Single replacements in a minibinder against a DjlA N-terminal domain-containing protein

Target sequence: MADFPEPADERGDSAESCSDVPDGAAVFPLIPDELGIHPLLLAVIHAVVFFDGSDVEVINDAAANEALNYFATYLQRLRGPDLMRIREDMDCLIAFGKQEGWPKEEMQFLQGFLKEFGVGQGKVQQDVL

Starting binder sequence: SLADYLAEMARENVEAVEREGSEEDRRFLRRIFEFFARALEEGGNTDLARFVRRLIAYYFGPQ

Computed backbone of the complex, before any changes:
């Protein structure tokens, strides 16, 4: 973190307001670069876990639903080689999570992810949240 | 802390997009971070939202 400027008005460890309070935030584990997962797939997975799993004390539900719809619209445009890579990378990530013993909830999320967002389906999802 | 997670996740995703992402991927990543900041701010976590906006400025520039 030496590359990131230290914010003077954002207090450090000694001034954190949430010392013993649970975050209520859902976060996806960081994974090794060696897996070679598509960079936007990882970014969207981190975002979806955070927006879909975090409590309303952390994030606003309406803003989160707007974000999820935006991600779905982008993902539904994937086709051809990009779609094939995304499917392969999801399988790789699922296999890695099984190896690492990730919780069932995360594994079910990953296994249903592409279908939930309508990626590679014959029909474009119309839901607007 | 959640701030440390957000900073590390941002660095890793930006580095990955710079390594093999398209210009469209980079713009989309910026939008993802903007959604993080907005959702945090509207959820009442204004200090964290401000922190995320600083990360955006650092990695993507003032605009």
């Amino acid at each position: 973190m030496a590359d990131f400027p230290e914010p003077a008005d954002e207090r450090g460890d000694s001034a954190e307001s949430c010392s013993d309070v649970p975050d209520g935030a859902a976060v996806f584990p960081l994974i090794p670069d060696e897996l070679g997962i598509h960079p936007l797939l990882l970014a969207v997975i981190h975002a979806v876990v955070f927006f879909d799993g975090s409590d309303v004390e952390v994030i606003n539900d309406a803003a989160a639903n707007e974000a999820l719809n935006y991600f779905a619209t982008y993902l539904q445009r994937l086709r051809g080689p990009d779609l094939m890579r995304i499917r392969e990378d999801m399988d790789c990530l699922i296999a890695f999570g099984k190896q690492e013993g990730w919780p069932k909830e995360e594994m079910q999320f990953l296994q249903g992810f592409l279908k939930e967002f309508g990626v590679g389906q014959g029909k474009v999802q119309q839901d607007v949240l | 802390s959640l701030a440390d997670y957000l900073a590390e996740m941002a660095r890793e995703n930006v580095e990955a997009v710079e390594r093999e992402g398209s210009e469209e991927d980079r713009r989309f990543l910026r939008r993802i971070f903007e959604f993080f900041a907005r959702a945090l701010e509207e959820g009442g976590n204004t200090d964290l939202a401000r922190f995320v906006r600083r990360l955006i400025a650092y990695y993507f520039g003032p605009q």

The target is a co-chaperone DjlA N-terminal domain-containing protein from Planctomycetota, and the sequence shown may be one domain of it. Its site is a largely hydrophobic helical surface that includes Pro39, Leu40, Ala43, His46, Ala47, Phe50, Phe51, Tyr70, Phe71 and Tyr74. The charged residues Glu66 and Arg85 also take part, as do loops around Leu30 and Ile59. The 63-residue binder covers this surface with its first two helices and the loop that follows them. All structures and effects on binding described here are predicted by a model, and none is an experimental result.

Each mutant is made from, and compared with, the best design at that point, called the template. The first template is the starting binder.

Mutant 1. F36M leaves predicted binding essentially unchanged. Phe36, in the binder's second helix, rests against target Ala47, Phe50 and Phe51, and methionine reaches the same residues. Nearby, binder Glu24 gains contact with target Tyr74 and binder Ile32 with target Ala47, while binder Asp25 leaves target Leu40. In this background a flexible hydrophobic side chain appears able to stand in for the ring, but the replacement is not kept.

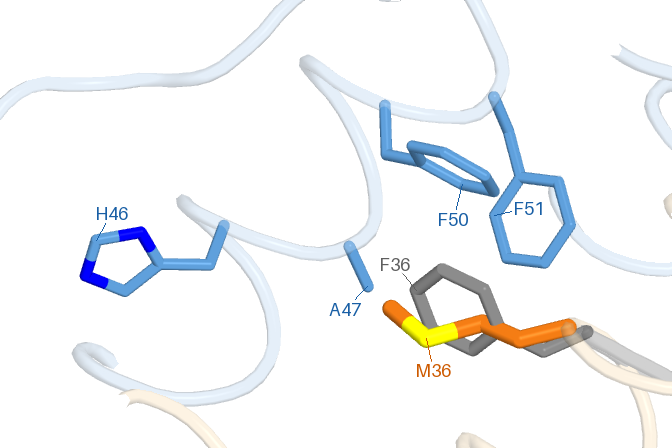
F36M is shown with target His46, Ala47, Phe50 and Phe51, with the old side chain in gray, the new one in orange and target residues in blue. Only one of the repeated predictions is pictured each time, with dashes for its possible hydrogen bonds; the text follows the consensus of the predictions, so the two can differ.

Mutant 2. With E12R, predicted binding is stronger. Glu12, in the binder's first helix, only grazes target Leu30. Arginine lies against that leucine and forms a hydrogen bond to the backbone of target Ile31. The gain probably reflects its longer reach and its guanidinium group, which can donate a hydrogen bond to a backbone carbonyl as a carboxylate cannot. This mutant becomes the template.

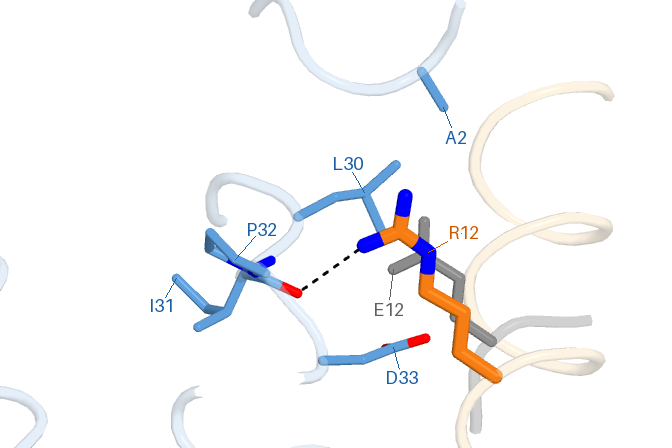
E12R is shown with target Leu30, Ile31, Pro32 and Asp33.

Mutant 3. P62S makes no appreciable difference to the modelled interaction. The position lies in a loop at the binder's C-terminal end, where neither proline nor serine keeps a lasting contact with the target. Exchanging a rigid residue for a small polar one therefore seems to matter little here, and the template retains Pro62.

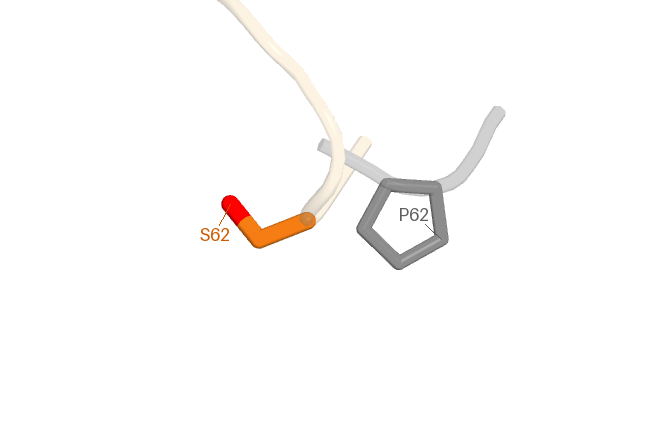
P62S is shown with the old binder laid onto the new pose, and no target residue is near enough to be drawn.

Mutant 4. L40E is strongly disfavored by the calculation. Binder Leu40, late in the second helix, nestles against target Phe50 and Ile59, whereas glutamate only brushes target Phe50 and Val58. The backbone hydrogen bond between binder Ala39 and target Asn60 disappears, as do the bonds from binder Asn45 to the backbone of target Glu57 and Val58. Binder Tyr58 gains hydrogen bonds to the backbone of target Asp3 and Phe4, and binder Tyr59 meets that phenylalanine, but these do not compensate. A charge on this hydrophobic patch likely unsettles the neighboring contacts with the target loop. Leucine is retained.

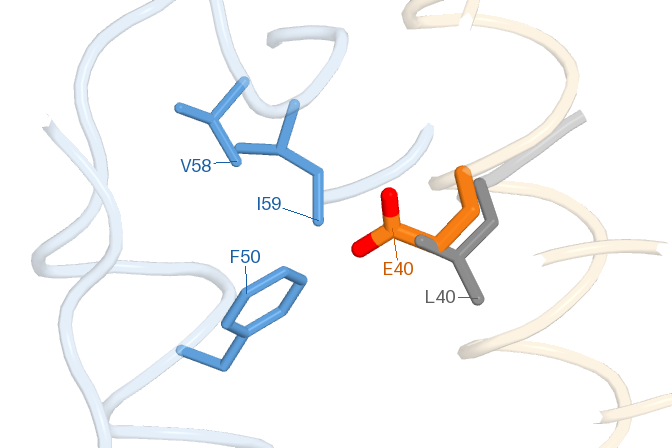
L40E is shown with target Phe50, Val58 and Ile59.

Mutant 5. Predicted binding is about the same with F28Y. Binder Phe28, in the second helix, sits among target Leu40, Val44, Tyr70, Phe71 and Tyr74. Tyrosine keeps Leu40, Tyr70 and Tyr74 but loses Val44 and Phe71. The remaining aromatic packing may be sufficient, although the contacts do not show why the losses cost so little. The template keeps phenylalanine.

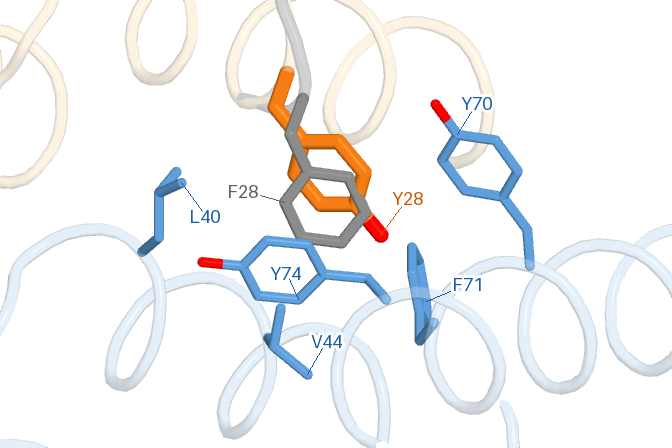
F28Y is shown with target Leu40, Val44, Tyr70, Phe71 and Tyr74.

Mutant 6. N13T is favored by the calculation. At this position in the binder's first helix, asparagine and threonine both touch target Ala43, so the contacts alone do not explain the difference. Plausibly, threonine, with its methyl group, suits the nonpolar alanine surface better than a polar amide does. The replacement is carried forward, making the template E12R/N13T.

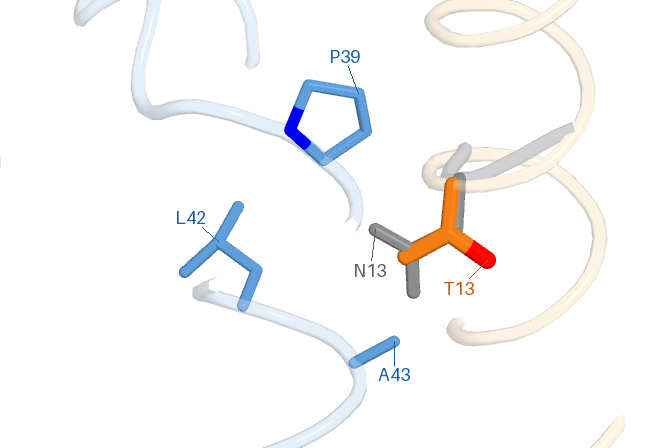
N13T is shown with target Pro39, Leu42 and Ala43.

Mutant 7. The modelled interaction gets weaker with M9F. Met9, in the binder's first helix, lies against target His46. Phenylalanine preserves that contact and also reaches target Ala43, so an added contact need not be a benefit. The bulky, rigid phenyl ring may fit this space less comfortably than the flexible methionine, which stays in the template.

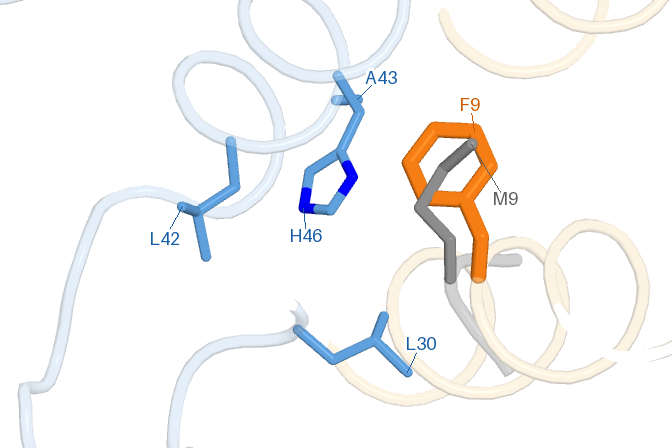
M9F is shown with target Leu30, Leu42, Ala43 and His46.

Mutant 8. M9H is neither favored nor disfavored by the calculation. Like methionine, histidine contacts target His46 without extending to Ala43. Its tolerance suggests that the difficulty with phenylalanine lies in size or fit, since a smaller and more polar ring is accommodated. The template is unaltered.

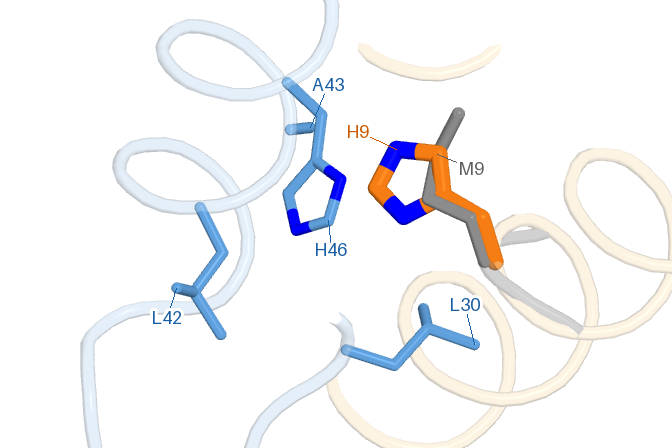
M9H is shown with target Leu30, Leu42, Ala43 and His46.

Mutant 9. F36M, now made in the E12R/N13T template, greatly reduces predicted binding. Methionine again keeps the ring's contacts with target Ala47, Phe50 and Phe51, and binder Glu24 again gains target Tyr74. This time the salt bridge from binder Arg38 to target Glu66 is lost, and binder Ile32 gains no contact with target Ala47. These small shifts do not clearly explain so large an effect. The contrast with mutant 1 shows that a replacement tolerated in one background can be costly in another. Phe36 is retained.

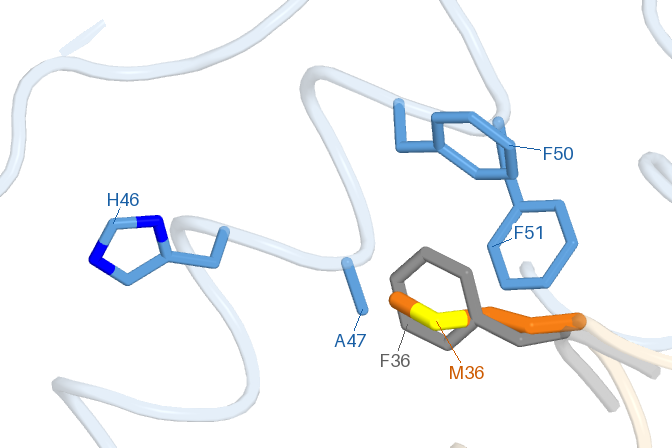
F36M is shown with target His46, Ala47, Phe50 and Phe51.

Mutant 10. With T13L, predicted binding is effectively unchanged. Leucine maintains threonine's contact with target Ala43 and extends to target Pro39. As the two residues fare alike despite their different shapes, the earlier gain at this position may owe more to replacing the amide with a less polar group than to anything unique to threonine. The template keeps Thr13.

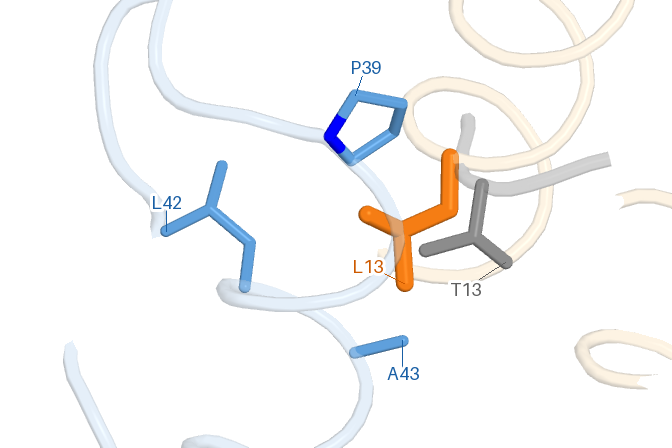
T13L is shown with target Pro39, Leu42 and Ala43.

Mutant 11. F35I is expected to hurt binding severely. Phe35, in the binder's second helix, spans target Phe51, Glu66, Ala67, Tyr70 and Phe71. Isoleucine still meets Phe51, Ala67 and Tyr70 but no longer reaches Glu66 or Phe71. Hydrophobicity alone appears insufficient in this aromatic pocket, which a broad, flat ring probably fills better than a short, branched chain. The replacement is dropped.

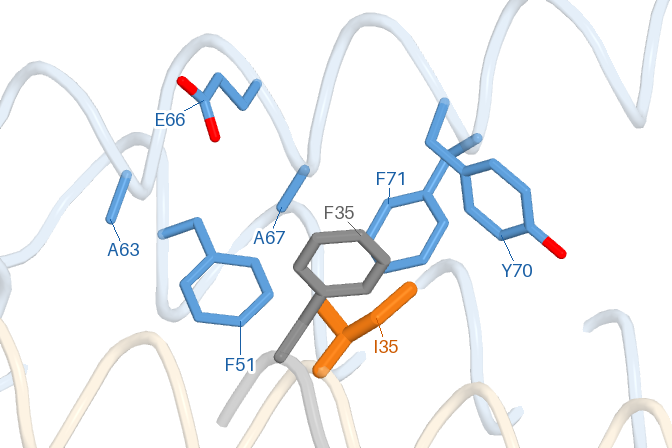
F35I is shown with target Phe51, Glu66, Ala67, Tyr70 and Phe71.

Mutant 12. Predicted binding is weaker with A16V. Ala16, in the binder's first helix, sits against target Pro39. Valine does the same, but the salt bridge between binder Glu20, a helical turn away, and target Arg85 is lost. The extra bulk may hold this end of the helix away from the target, and valine is also less suited to a helix than alanine. Ala16 remains.

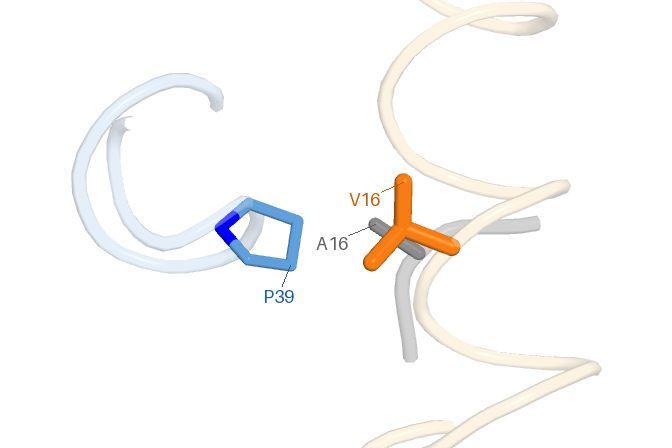
A16V is shown with target Pro39.

Mutant 13. Y5L makes the modelled interaction much weaker. Tyr5, early in the binder's first helix, lies across target Val27, Leu30 and His46 and forms a hydrogen bond to the histidine. Leucine keeps Val27 and Leu30 but loses His46 entirely, and binder Leu40 also parts from target Ile59. Tyrosine seems suited to a surface that combines aliphatic side chains with a polar ring, although this mutant cannot separate the value of its hydroxyl from that of its ring. The template retains Tyr5.

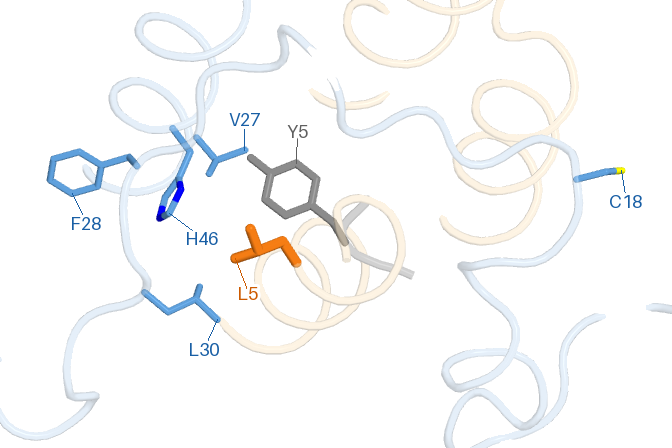
Y5L is shown with target Val27, Phe28, Leu30 and His46.

Mutant 14. R38N has little effect on predicted binding. Arg38, in the binder's second helix, forms a salt bridge with target Glu66, whereas the shorter asparagine has no persistent partner on the target. The bridge appears dispensable, perhaps because water competes for both charges. Its loss alone is thus unlikely to account for mutant 9. The replacement is not adopted.

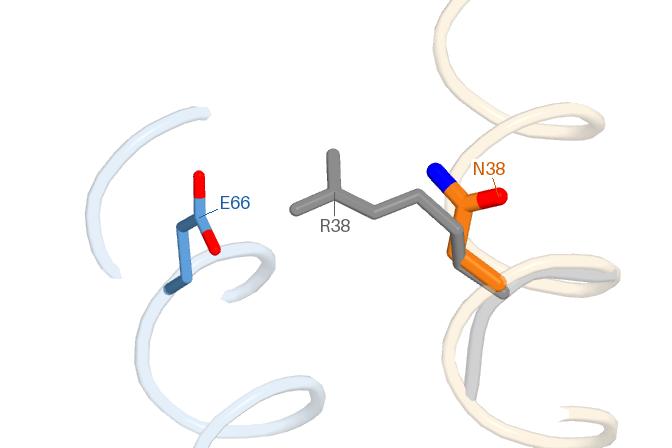
R38N is shown with target Glu66.

Mutant 15. L2F is disfavored by the calculation. Leu2, at the start of the binder's first helix, touches target Pro22 and Phe50. Phenylalanine keeps Phe50 but exchanges Pro22 for target Val21 and Val27. Elsewhere, binder Arg12 gains a salt bridge with target Asp33, while binder Leu40 loses target Ile59. The larger ring may disturb the packing around target Phe50 by more than the new contacts repay. Leu2 is kept.

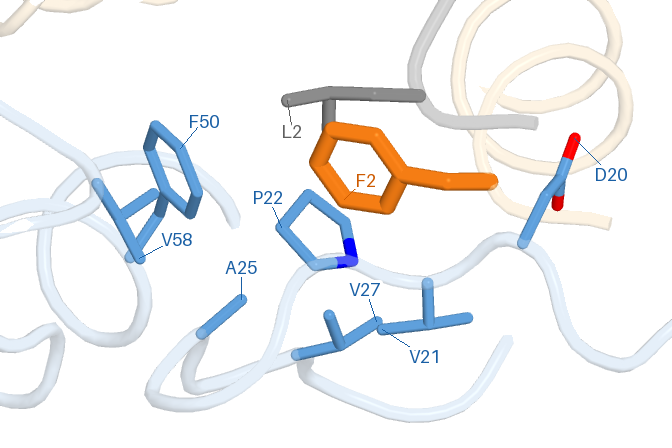
L2F is shown with target Val21, Pro22, Val27 and Phe50.

Mutant 16. With A16W, predicted binding is sharply reduced. Where alanine touches only target Pro39, tryptophan spreads over target His38, Pro39 and Leu40. Binder Thr13 shifts from target Ala43 to Pro39, and the bridge from binder Glu20 to target Arg85 is again lost. Together with the milder penalty for valine, this suggests that the helix approaches Pro39 too closely to accept added bulk. The template keeps alanine.

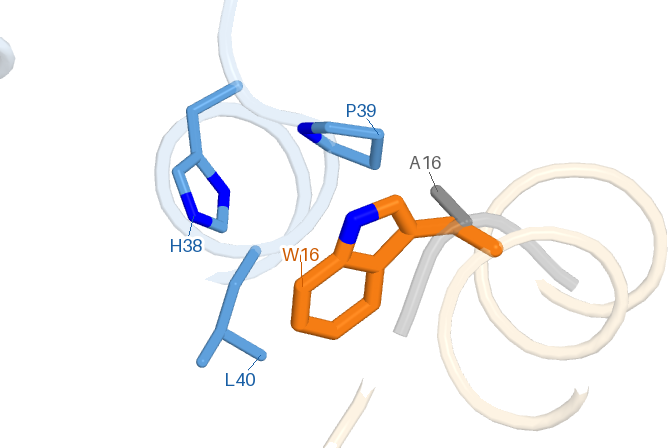
A16W is shown with target His38, Pro39 and Leu40.

Mutant 17. The calculation strongly disfavors I32A. Ile32, in the middle of the binder's second helix, contacts target Ala43 and Phe71, and alanine retains only Phe71. Binder Leu29 also loses target Leu40 and binder Phe35 loses target Phe51, although binder Glu24 gains target Tyr74. Shortening the side chain probably leaves a gap in the hydrophobic center of the interface and loosens the helical turns on either side. Ile32 is retained.

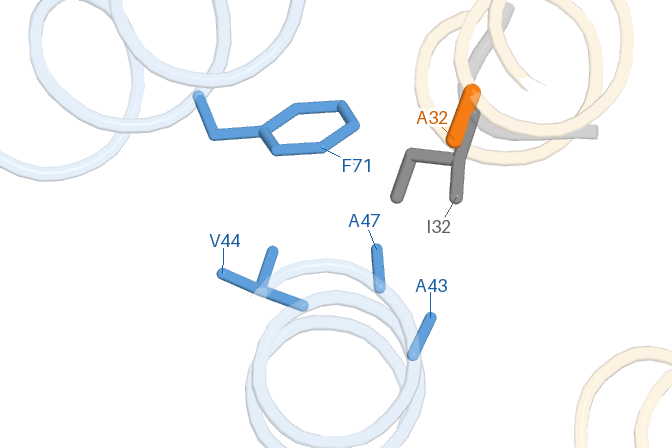
I32A is shown with target Ala43, Val44, Ala47 and Phe71.

The best design overall is E12R/N13T. Its predicted binding is much stronger than that of the starting binder, and its interface is modelled with confidence.

Final binder sequence: SLADYLAEMARRTVEAVEREGSEEDRRFLRRIFEFFARALEEGGNTDLARFVRRLIAYYFGPQ

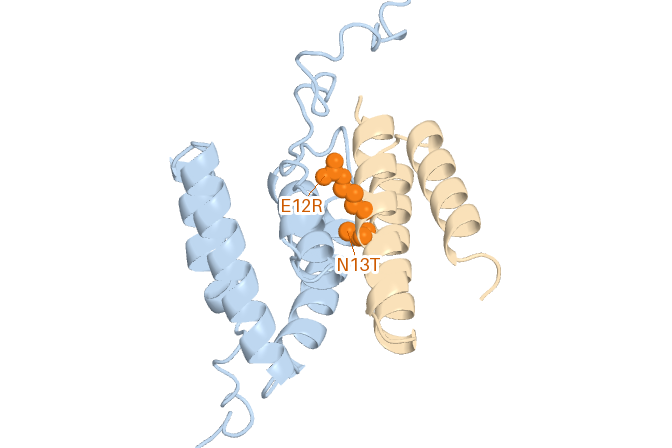
The whole final complex is shown with the target in pale blue, the binder in pale orange and the E12R/N13T side chains as orange spheres.

Against this target, the predictions favor a second binder helix with large hydrophobic side chains: isoleucine at 32, phenylalanine at 35 and 36, and leucine at 40. These cover the target surface around Ala43, Phe50, Phe51, Ile59 and Phe71, with binder Ala39 and Asn45 hydrogen-bonded to the backbone of the adjoining target loop. Binder position 28 accepts phenylalanine or tyrosine, while the salt bridge at 38 and the proline at 62 appear optional.

On the first helix, the predictions favor tyrosine at 5 to engage target His46, arginine at 12 to reach the backbone of target Ile31, threonine or leucine at 13 against target Ala43, and a small alanine at 16 against target Pro39. They argue against added bulk at binder position 16, phenylalanine at 2 or 9, a negative charge at 40 and truncation at 32. They also disfavor giving up the aromatic side chain at 5 or 35 and, once Arg12 and Thr13 are present, at 36.